Scientist: The target is flagellar protein FliT from a Desulfovibrionaceae bacterium.

Target sequence: MSANLTLLDRALILAQHELEAMRNGDVESAESHFHERTELMRQAADTLDEETSEDYRVKLIALQGYNQLIHEEGRELLEQIRSQLVSARSTIRGVKGYARARLLQ

Starting minibinder sequence: MARRRKTSEEELEEKLRLAERYFKRKDEVALEFIEEAAAADDDDDDDDDDDEDKAEARYEIIELMFGDLPDEIKEVIKEKRKKHRRRRR

The two are predicted to dock like this:
Amino acid sequence: MSANLTLLDRALILAQHELEAMRNGDVESAESHFHERTELMRQAADTLDEETSEDYRVKLIALQGYNQLIHEEGRELLEQIRSQLVSARSTIRGVKGYARARLLQ
Amino acid sequence: MARRRKTSEEELEEKLRLAERYFKRKDEVALEFIEEAAAADDDDDDDDDDDEDKAEARYEIIELMFGDLPDEIKEVIKEKRKKHRRRRR
Repeated sequence: MSANLTLLDRALILAQHELEAMRNGDVESAESHFHERTELMRQAADTLDEETSEDYRVKLIALQGYNQLIHEEGRELLEQIRSQLVSARSTIRGVKGYARARLLQ
Repeated sequence: MARRRKTSEEELEEKLRLAERYFKRKDEVALEFIEEAAAADDDDDDDDDDDEDKAEARYEIIELMFGDLPDEIKEVIKEKRKKHRRRRR
């Protein structure tokens, strides 16, 4: 029974919650889950001198999969928000700012 | 005070700030793990291979946790792992 494997299991659960939060656009919850699993991984790193089992590596690979999915969801969310801001800003203020700038030339 | 009009643009700006902070924090954590691994690696020249295995495990965790790292961070990890492997030989 390895305390290290238990820490990795808890980190996997938090990564799943982080992914769900990102998919829902709930960045604050995702950040909280990320901080919690970061501390678990820090503790796991401190106890890795006994981790030569295949179970340890399987769990790390699963974490990598979640990290990739979370990153992709976060990138998509950022792009979506930036696109929505460009549209909102250009509908009225952009047109008026452009027209005013031309008049001052 | 009329605050209702801020709901669309101001909400989007707040969402952007939170999302950018989230990614910035992930980069900061990756650097913290690298610094912690480097400190453990330089701590002492004991004849204990377990300390070197812990440092390598931390570099592996960093690579697995942060799959899309900035190139500068990847180069730091690569240099630290290269130095570590030479000492193991």

All structures and binding effects here are computed predictions, not measurements.

What does Y22K do in the binder's first helix?

Colleague: Predicted affinity falls. The binder's Y22 hydrogen-bonds to target E18 and lies against E18, M22, V27, A30 and E31. Lysine forms a salt bridge with E18 but loses V27, and binder K26 loses its own bridge to E18. A flexible, charged chain probably fills this partly nonpolar patch less well than a ring. The starting design stays as the parent, the best so far, on which each new design is built.

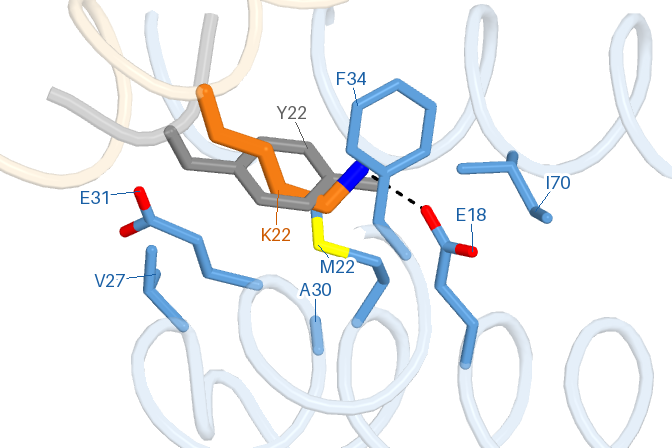
Binder Y22K near target E18, M22, V27, A30 and E31, with the old side chain gray, the new one orange and target residues blue. Only one of the repeated predictions is pictured each time, with dashes for its possible hydrogen bonds; a bond that most other predictions lack is treated as absent in the text.

Scientist: What about K54R with L64I, in the second helix?

Colleague: Predicted affinity holds steady, so neither is kept. Lysine and arginine at binder position 54 both only graze target D46. Isoleucine at 64 preserves leucine's packing against target L60 and Q64 and the backbone hydrogen bond to N67.

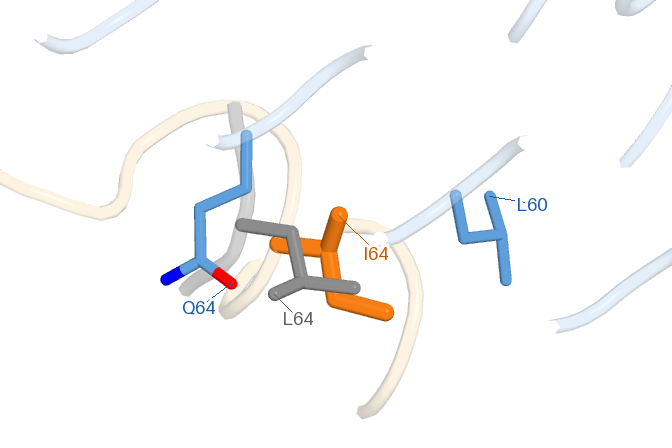
Binder L64I with target L60 and Q64.

Scientist: And L12V together with E32H, in the first helix?

Colleague: The pair lowers predicted affinity and is dropped. Valine still rests on target Q84 and L85 and adds I81, whereas histidine gives up E32's salt bridge to target R42 and finds no stable partner. The lost charge pair is a plausible cause, but the mutations aren't separated.

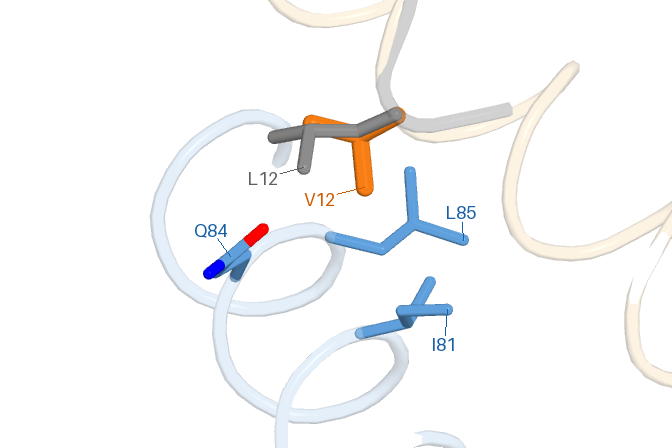
Binder L12V with target I81, Q84 and L85.

Scientist: How does the charge reversal K15D fare?

Colleague: Predicted affinity is essentially unchanged, and the parent stands. Both side chains lean on target I81 without forming a salt bridge, which may be why the sign of the charge matters little.

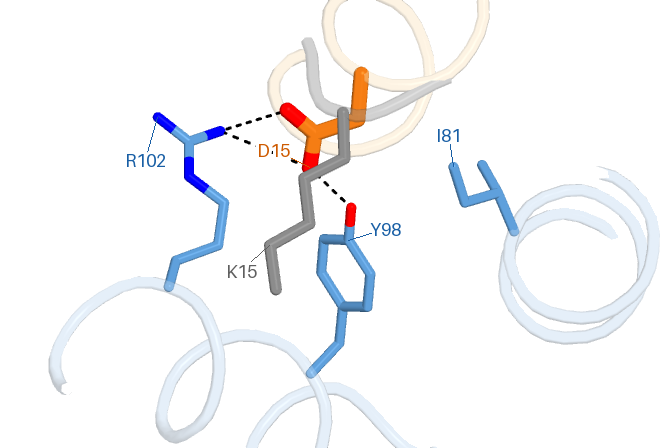
Binder K15D with target I81, Y98 and R102.

Scientist: What happens with R58Y and E60S in the second helix?

Colleague: Predicted affinity stays level, so they aren't adopted. Binder R58 loses its salt bridge to target D46, and E60 loses its bridge to target R57. Tyrosine settles against target A45, while serine makes no lasting contact. Either those bridges contribute little or the new packing compensates.

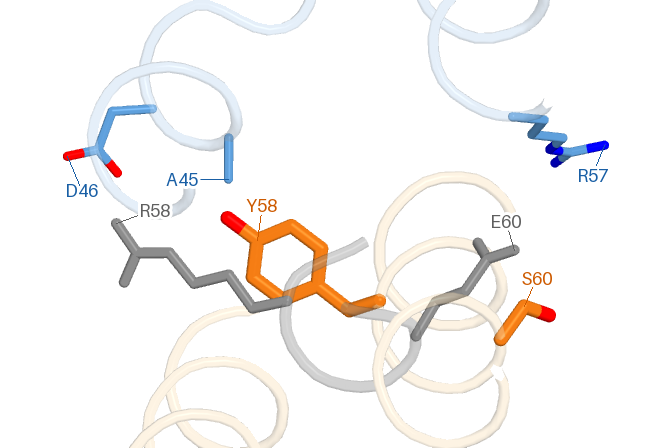
Binder R58Y and E60S with target A45, D46 and R57.

Scientist: Back in the first helix, what does L18K do?

Colleague: It leaves predicted affinity about where it was, and leucine stays. Leucine touches target V27 and E28, while lysine lets go of V27 and forms a salt bridge with E28. That looks like an even trade of nonpolar contact for charge pairing.

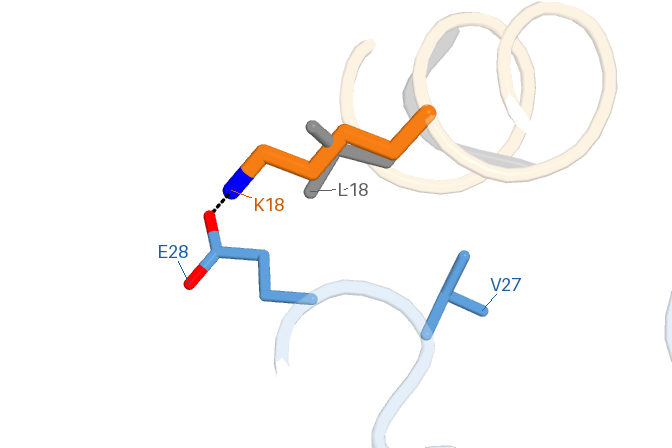
Binder L18K with target V27 and E28.

Scientist: Suppose F33K is combined with L64I?

Colleague: Predicted affinity falls, and the parent is retained. Binder F33 lies across target T38, M41 and R42. Lysine loses the first two and puts a positive charge beside R42, whose salt bridges to binder E32 and E36 disappear. I64 keeps leucine's contacts and was tolerated alongside K54R, so F33K is the likelier cause.

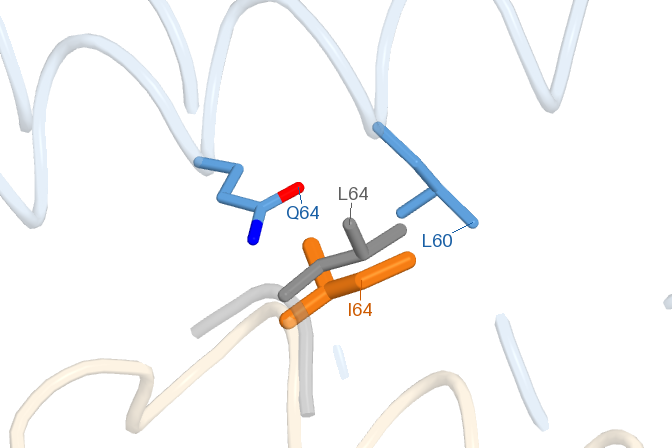
Binder L64I with target L60 and Q64.

Scientist: What about E9L in the first helix, with D68S in the loop after the second?

Colleague: There is no clear shift in predicted affinity, so both are set aside. Leucine exchanges E9's salt bridge to target R89 for packing on I92. Serine keeps aspartate's hydrogen bond to target H71, suggesting that a small polar group suffices there.

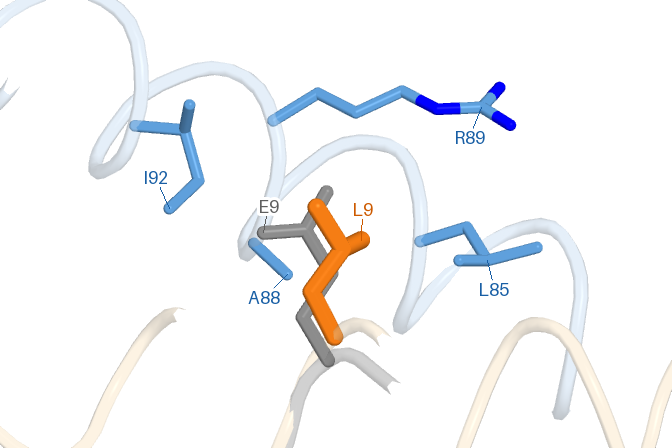
Binder E9L with target L85, A88, R89 and I92.

Scientist: How do E13Y and Y22I do together?

Colleague: Predicted affinity falls sharply, and they are discarded. In the parent, E13 touches target L85 and pairs with R89, while Y22 sits in the patch around target E18 and M22. Neither replacement can reproduce the original's salt bridge or hydrogen bond. However, the binder has no reliable modelled placement, so the new contacts can't be described.

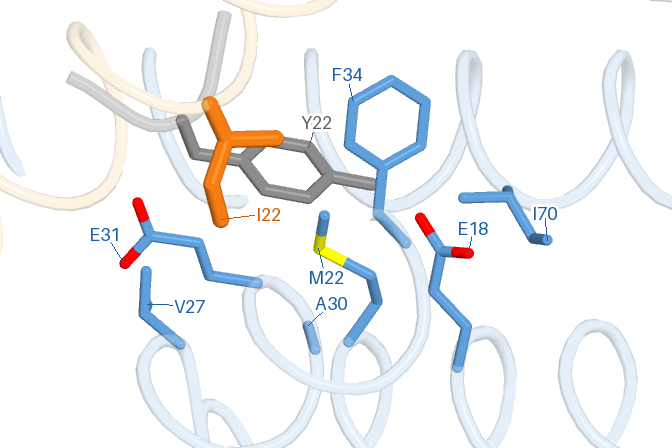
Binder Y22I with target E18, M22, V27, A30 and E31.

Scientist: And F23Q with K26E, also in the first helix?

Colleague: Predicted affinity is much the same, and the parent remains. Glutamine keeps target G74 but loses phenylalanine's contacts with R75 and L78. Glutamate at 26 still touches target F34, giving up both the salt bridge to E18 and an unfavorable approach to positive R37. Binder R25 also gains a bridge to target E31, so losses and gains may cancel.

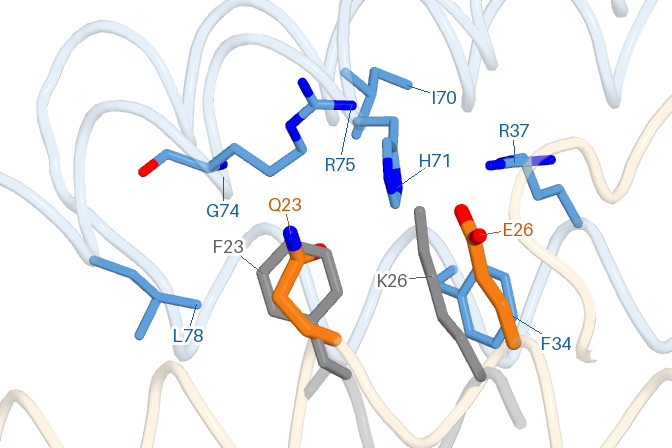
Binder F23Q and K26E with target F34, R37, G74, R75 and L78.

Scientist: What does E9Q do by itself?

Colleague: Predicted affinity hardly moves, so glutamate stays. Neutral glutamine loses the salt bridge to target R89 and only brushes the surface around it. That bridge seems dispensable, perhaps because binder E13 also pairs with R89.

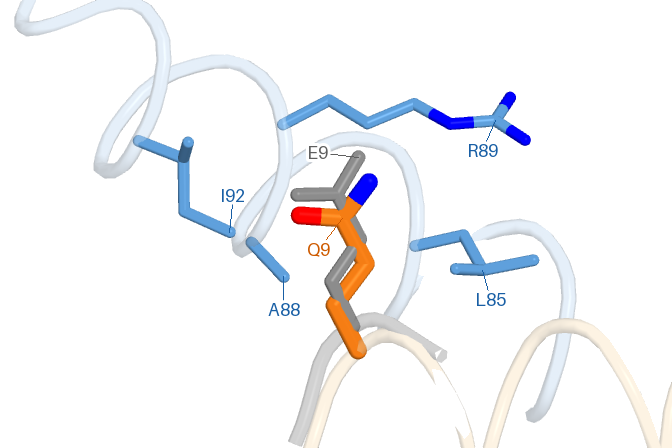
Binder E9Q with target L85, A88, R89 and I92.

Scientist: What if E36D shortens that acidic side chain?

Colleague: Predicted affinity is again level, and the mutation isn't kept. Aspartate scarcely reaches target R42, so E36's salt bridge goes. Binder E32 still pairs with that arginine, which may be enough.

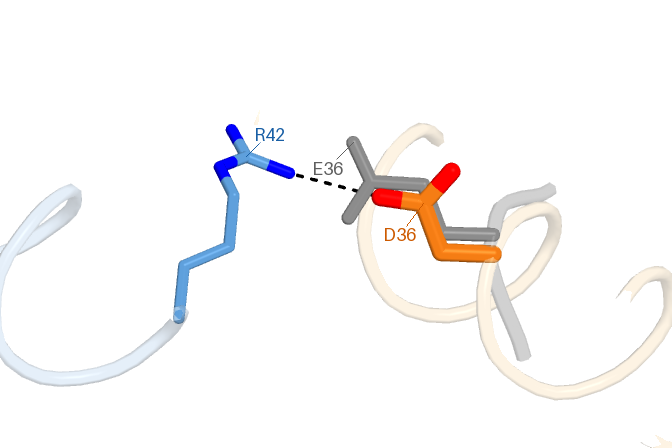
Binder E36D with target R42.

Scientist: How about L16I in the first helix?

Colleague: It makes no real difference to predicted affinity, and leucine remains. Isoleucine keeps the contacts with target I81, R82 and L85 and adds L78. Either nonpolar shape appears to suit this largely hydrophobic stretch.

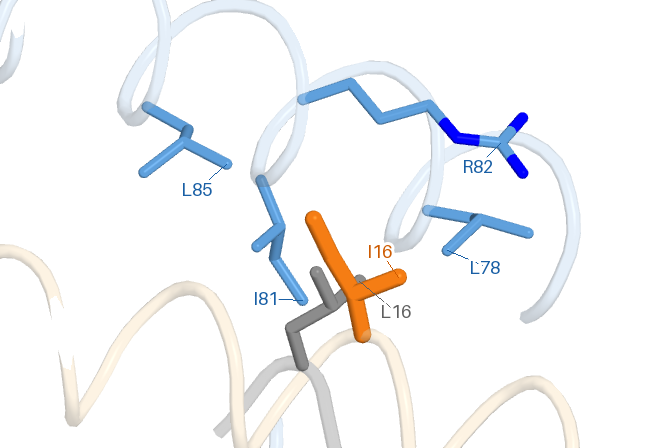
Binder L16I with target L78, I81, R82 and L85.

Scientist: And K54I in the second helix?

Colleague: Predicted affinity holds, as does the parent. Lysine skims target A45 and D46, and isoleucine skims L48 instead. Neither engages firmly, so there is probably little to gain or lose in the swap.

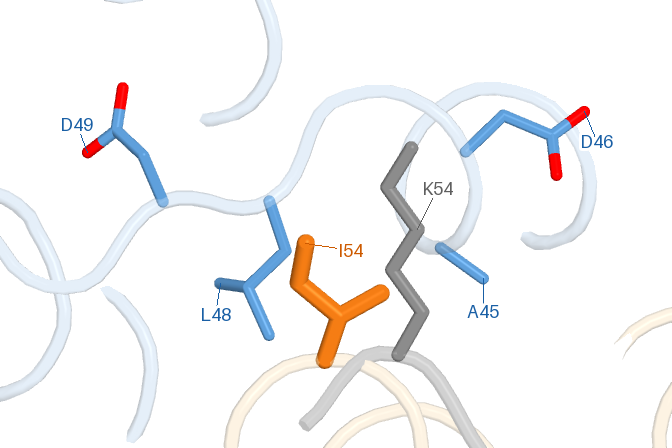
Binder K54I with target A45, D46, L48 and D49.

Scientist: What comes of E13R with Y22Q?

Colleague: A large fall in predicted affinity, so neither is carried forward. Again the complex is too uncertain to show new contacts. Arginine would put a positive charge where E13 pairs with target R89, and glutamine lacks the ring that covers target M22, V27 and A30. Every replacement of Y22 accompanies a loss, but E13's share is unresolved because it never changes alone.

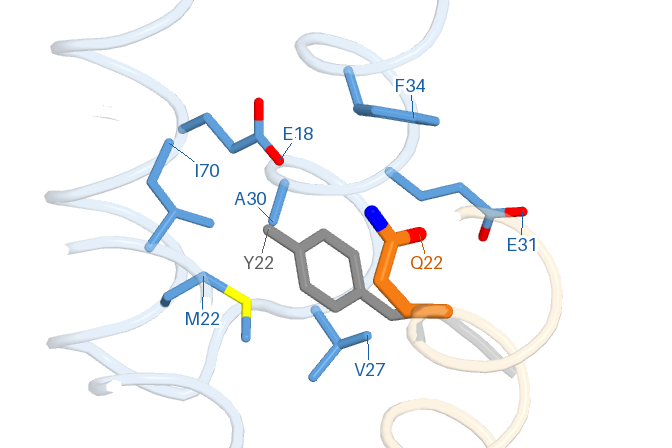
Binder Y22Q with target E18, M22, V27, A30 and E31.

Scientist: What about A19L in the first helix and R81I in the third?

Colleague: Predicted affinity rises, and this design becomes the parent. Binder A19 hardly reaches target V27 and L78, whereas leucine nestles against M22, V27, L77 and L78. It appears to fill a hydrophobic hollow, although neighboring binder residues Y22 and F23 lose contact with V27 and L78, respectively. Binder position 81 has no persistent target contact before or after, so A19L is the likelier source, though it isn't isolated.

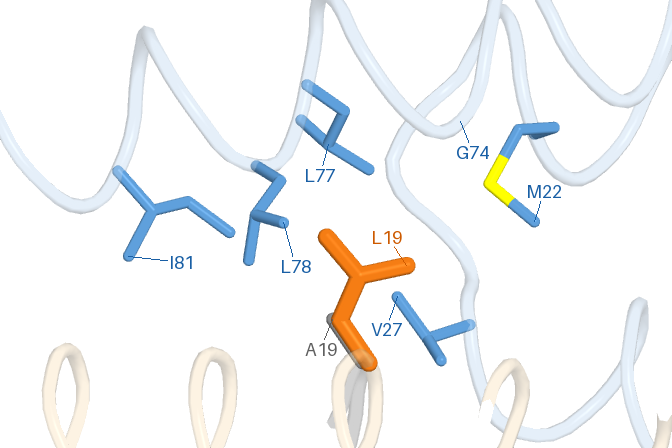
Binder A19L with target M22, V27, L77 and L78.

Scientist: On that parent, what do R5E near the N-terminus and D53L in the second helix do?

Colleague: Together they raise predicted affinity, giving a new parent with both. Binder D53 sits against target E50, negative beside negative. Leucine removes that repulsion and packs against target L48, D49 and S53. This could explain the gain, since position 5 holds no steady contact either way, but an effect of R5E can't be excluded.

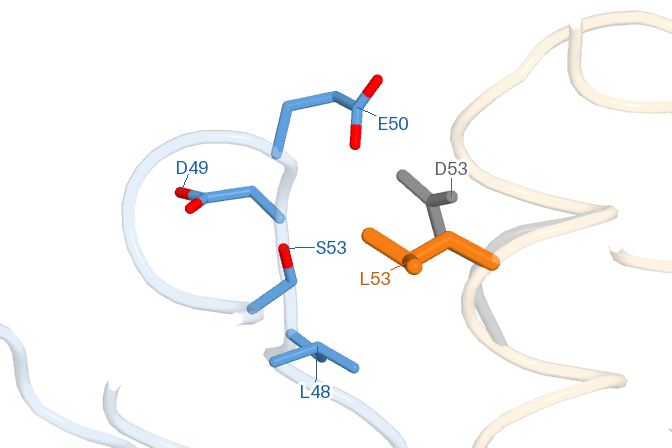
Binder D53L with target L48, D49, E50 and S53.

Scientist: And K54R on this parent?

Colleague: Predicted affinity rises, and the mutation is kept. Here binder K54 already touches target D46 and hydrogen-bonds to its backbone. Arginine, with its broader set of hydrogen-bond donors, reaches the backbones of both D46 and L48 and packs on L48. The same mutation brought no gain with L64I on the starting design, so its benefit may depend on the intervening changes, perhaps neighboring L53.

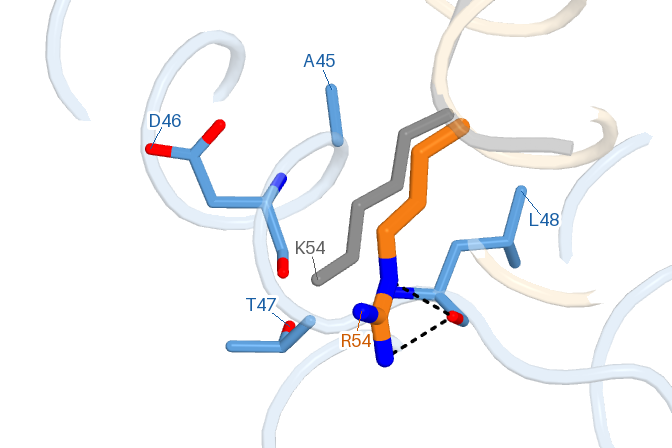
Binder K54R with target A45, D46, T47 and L48.

Scientist: Which design is best overall?

Colleague: That last one, carrying R5E, A19L, D53L, K54R and R81I. Its predicted affinity is far above the starting design's, and its modelled interface is confident.

Final sequence: MARREKTSEEELEEKLRLLERYFKRKDEVALEFIEEAAAADDDDDDDDDDDELRAEARYEIIELMFGDLPDEIKEVIKEKIKKHRRRRR

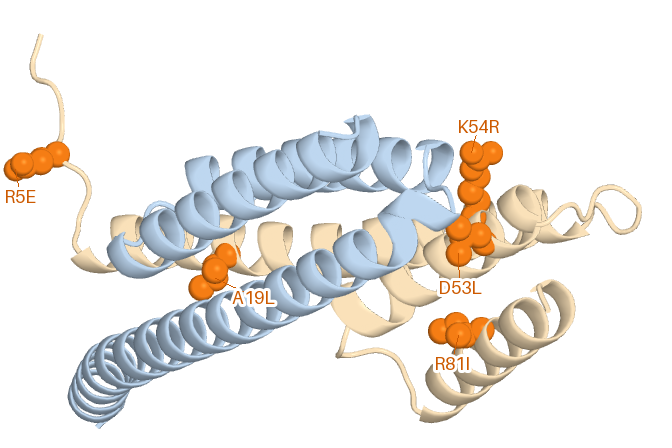
The final complex, with the target pale blue, the binder pale orange and side chains that differ from the start as orange spheres.

Scientist: So what does this target want from a binder?

Colleague: Along the binder's first helix, the predictions favor nonpolar side chains at 12 and 16 against target I81 and L85, leucine at 19 between target M22, V27, L77 and L78, and tyrosine at 22 for both packing and a hydrogen bond to target E18. Around target R42, they favor phenylalanine at 33 and glutamate at 32. In the second helix, they favor leucine at 53 near target L48, arginine beside it at 54 to reach the target backbone, and leucine or isoleucine at 64 against target L60. Only the preferences at 22 and 54 rest on single mutations that shift predicted affinity.

Binder positions 9, 15, 18 and 36 tolerate the substitutions tried, so not every salt bridge appears necessary. The predictions argue against replacing Y22, especially together with E13, and against placing a positive charge beside target R42 or a negative one beside target E50.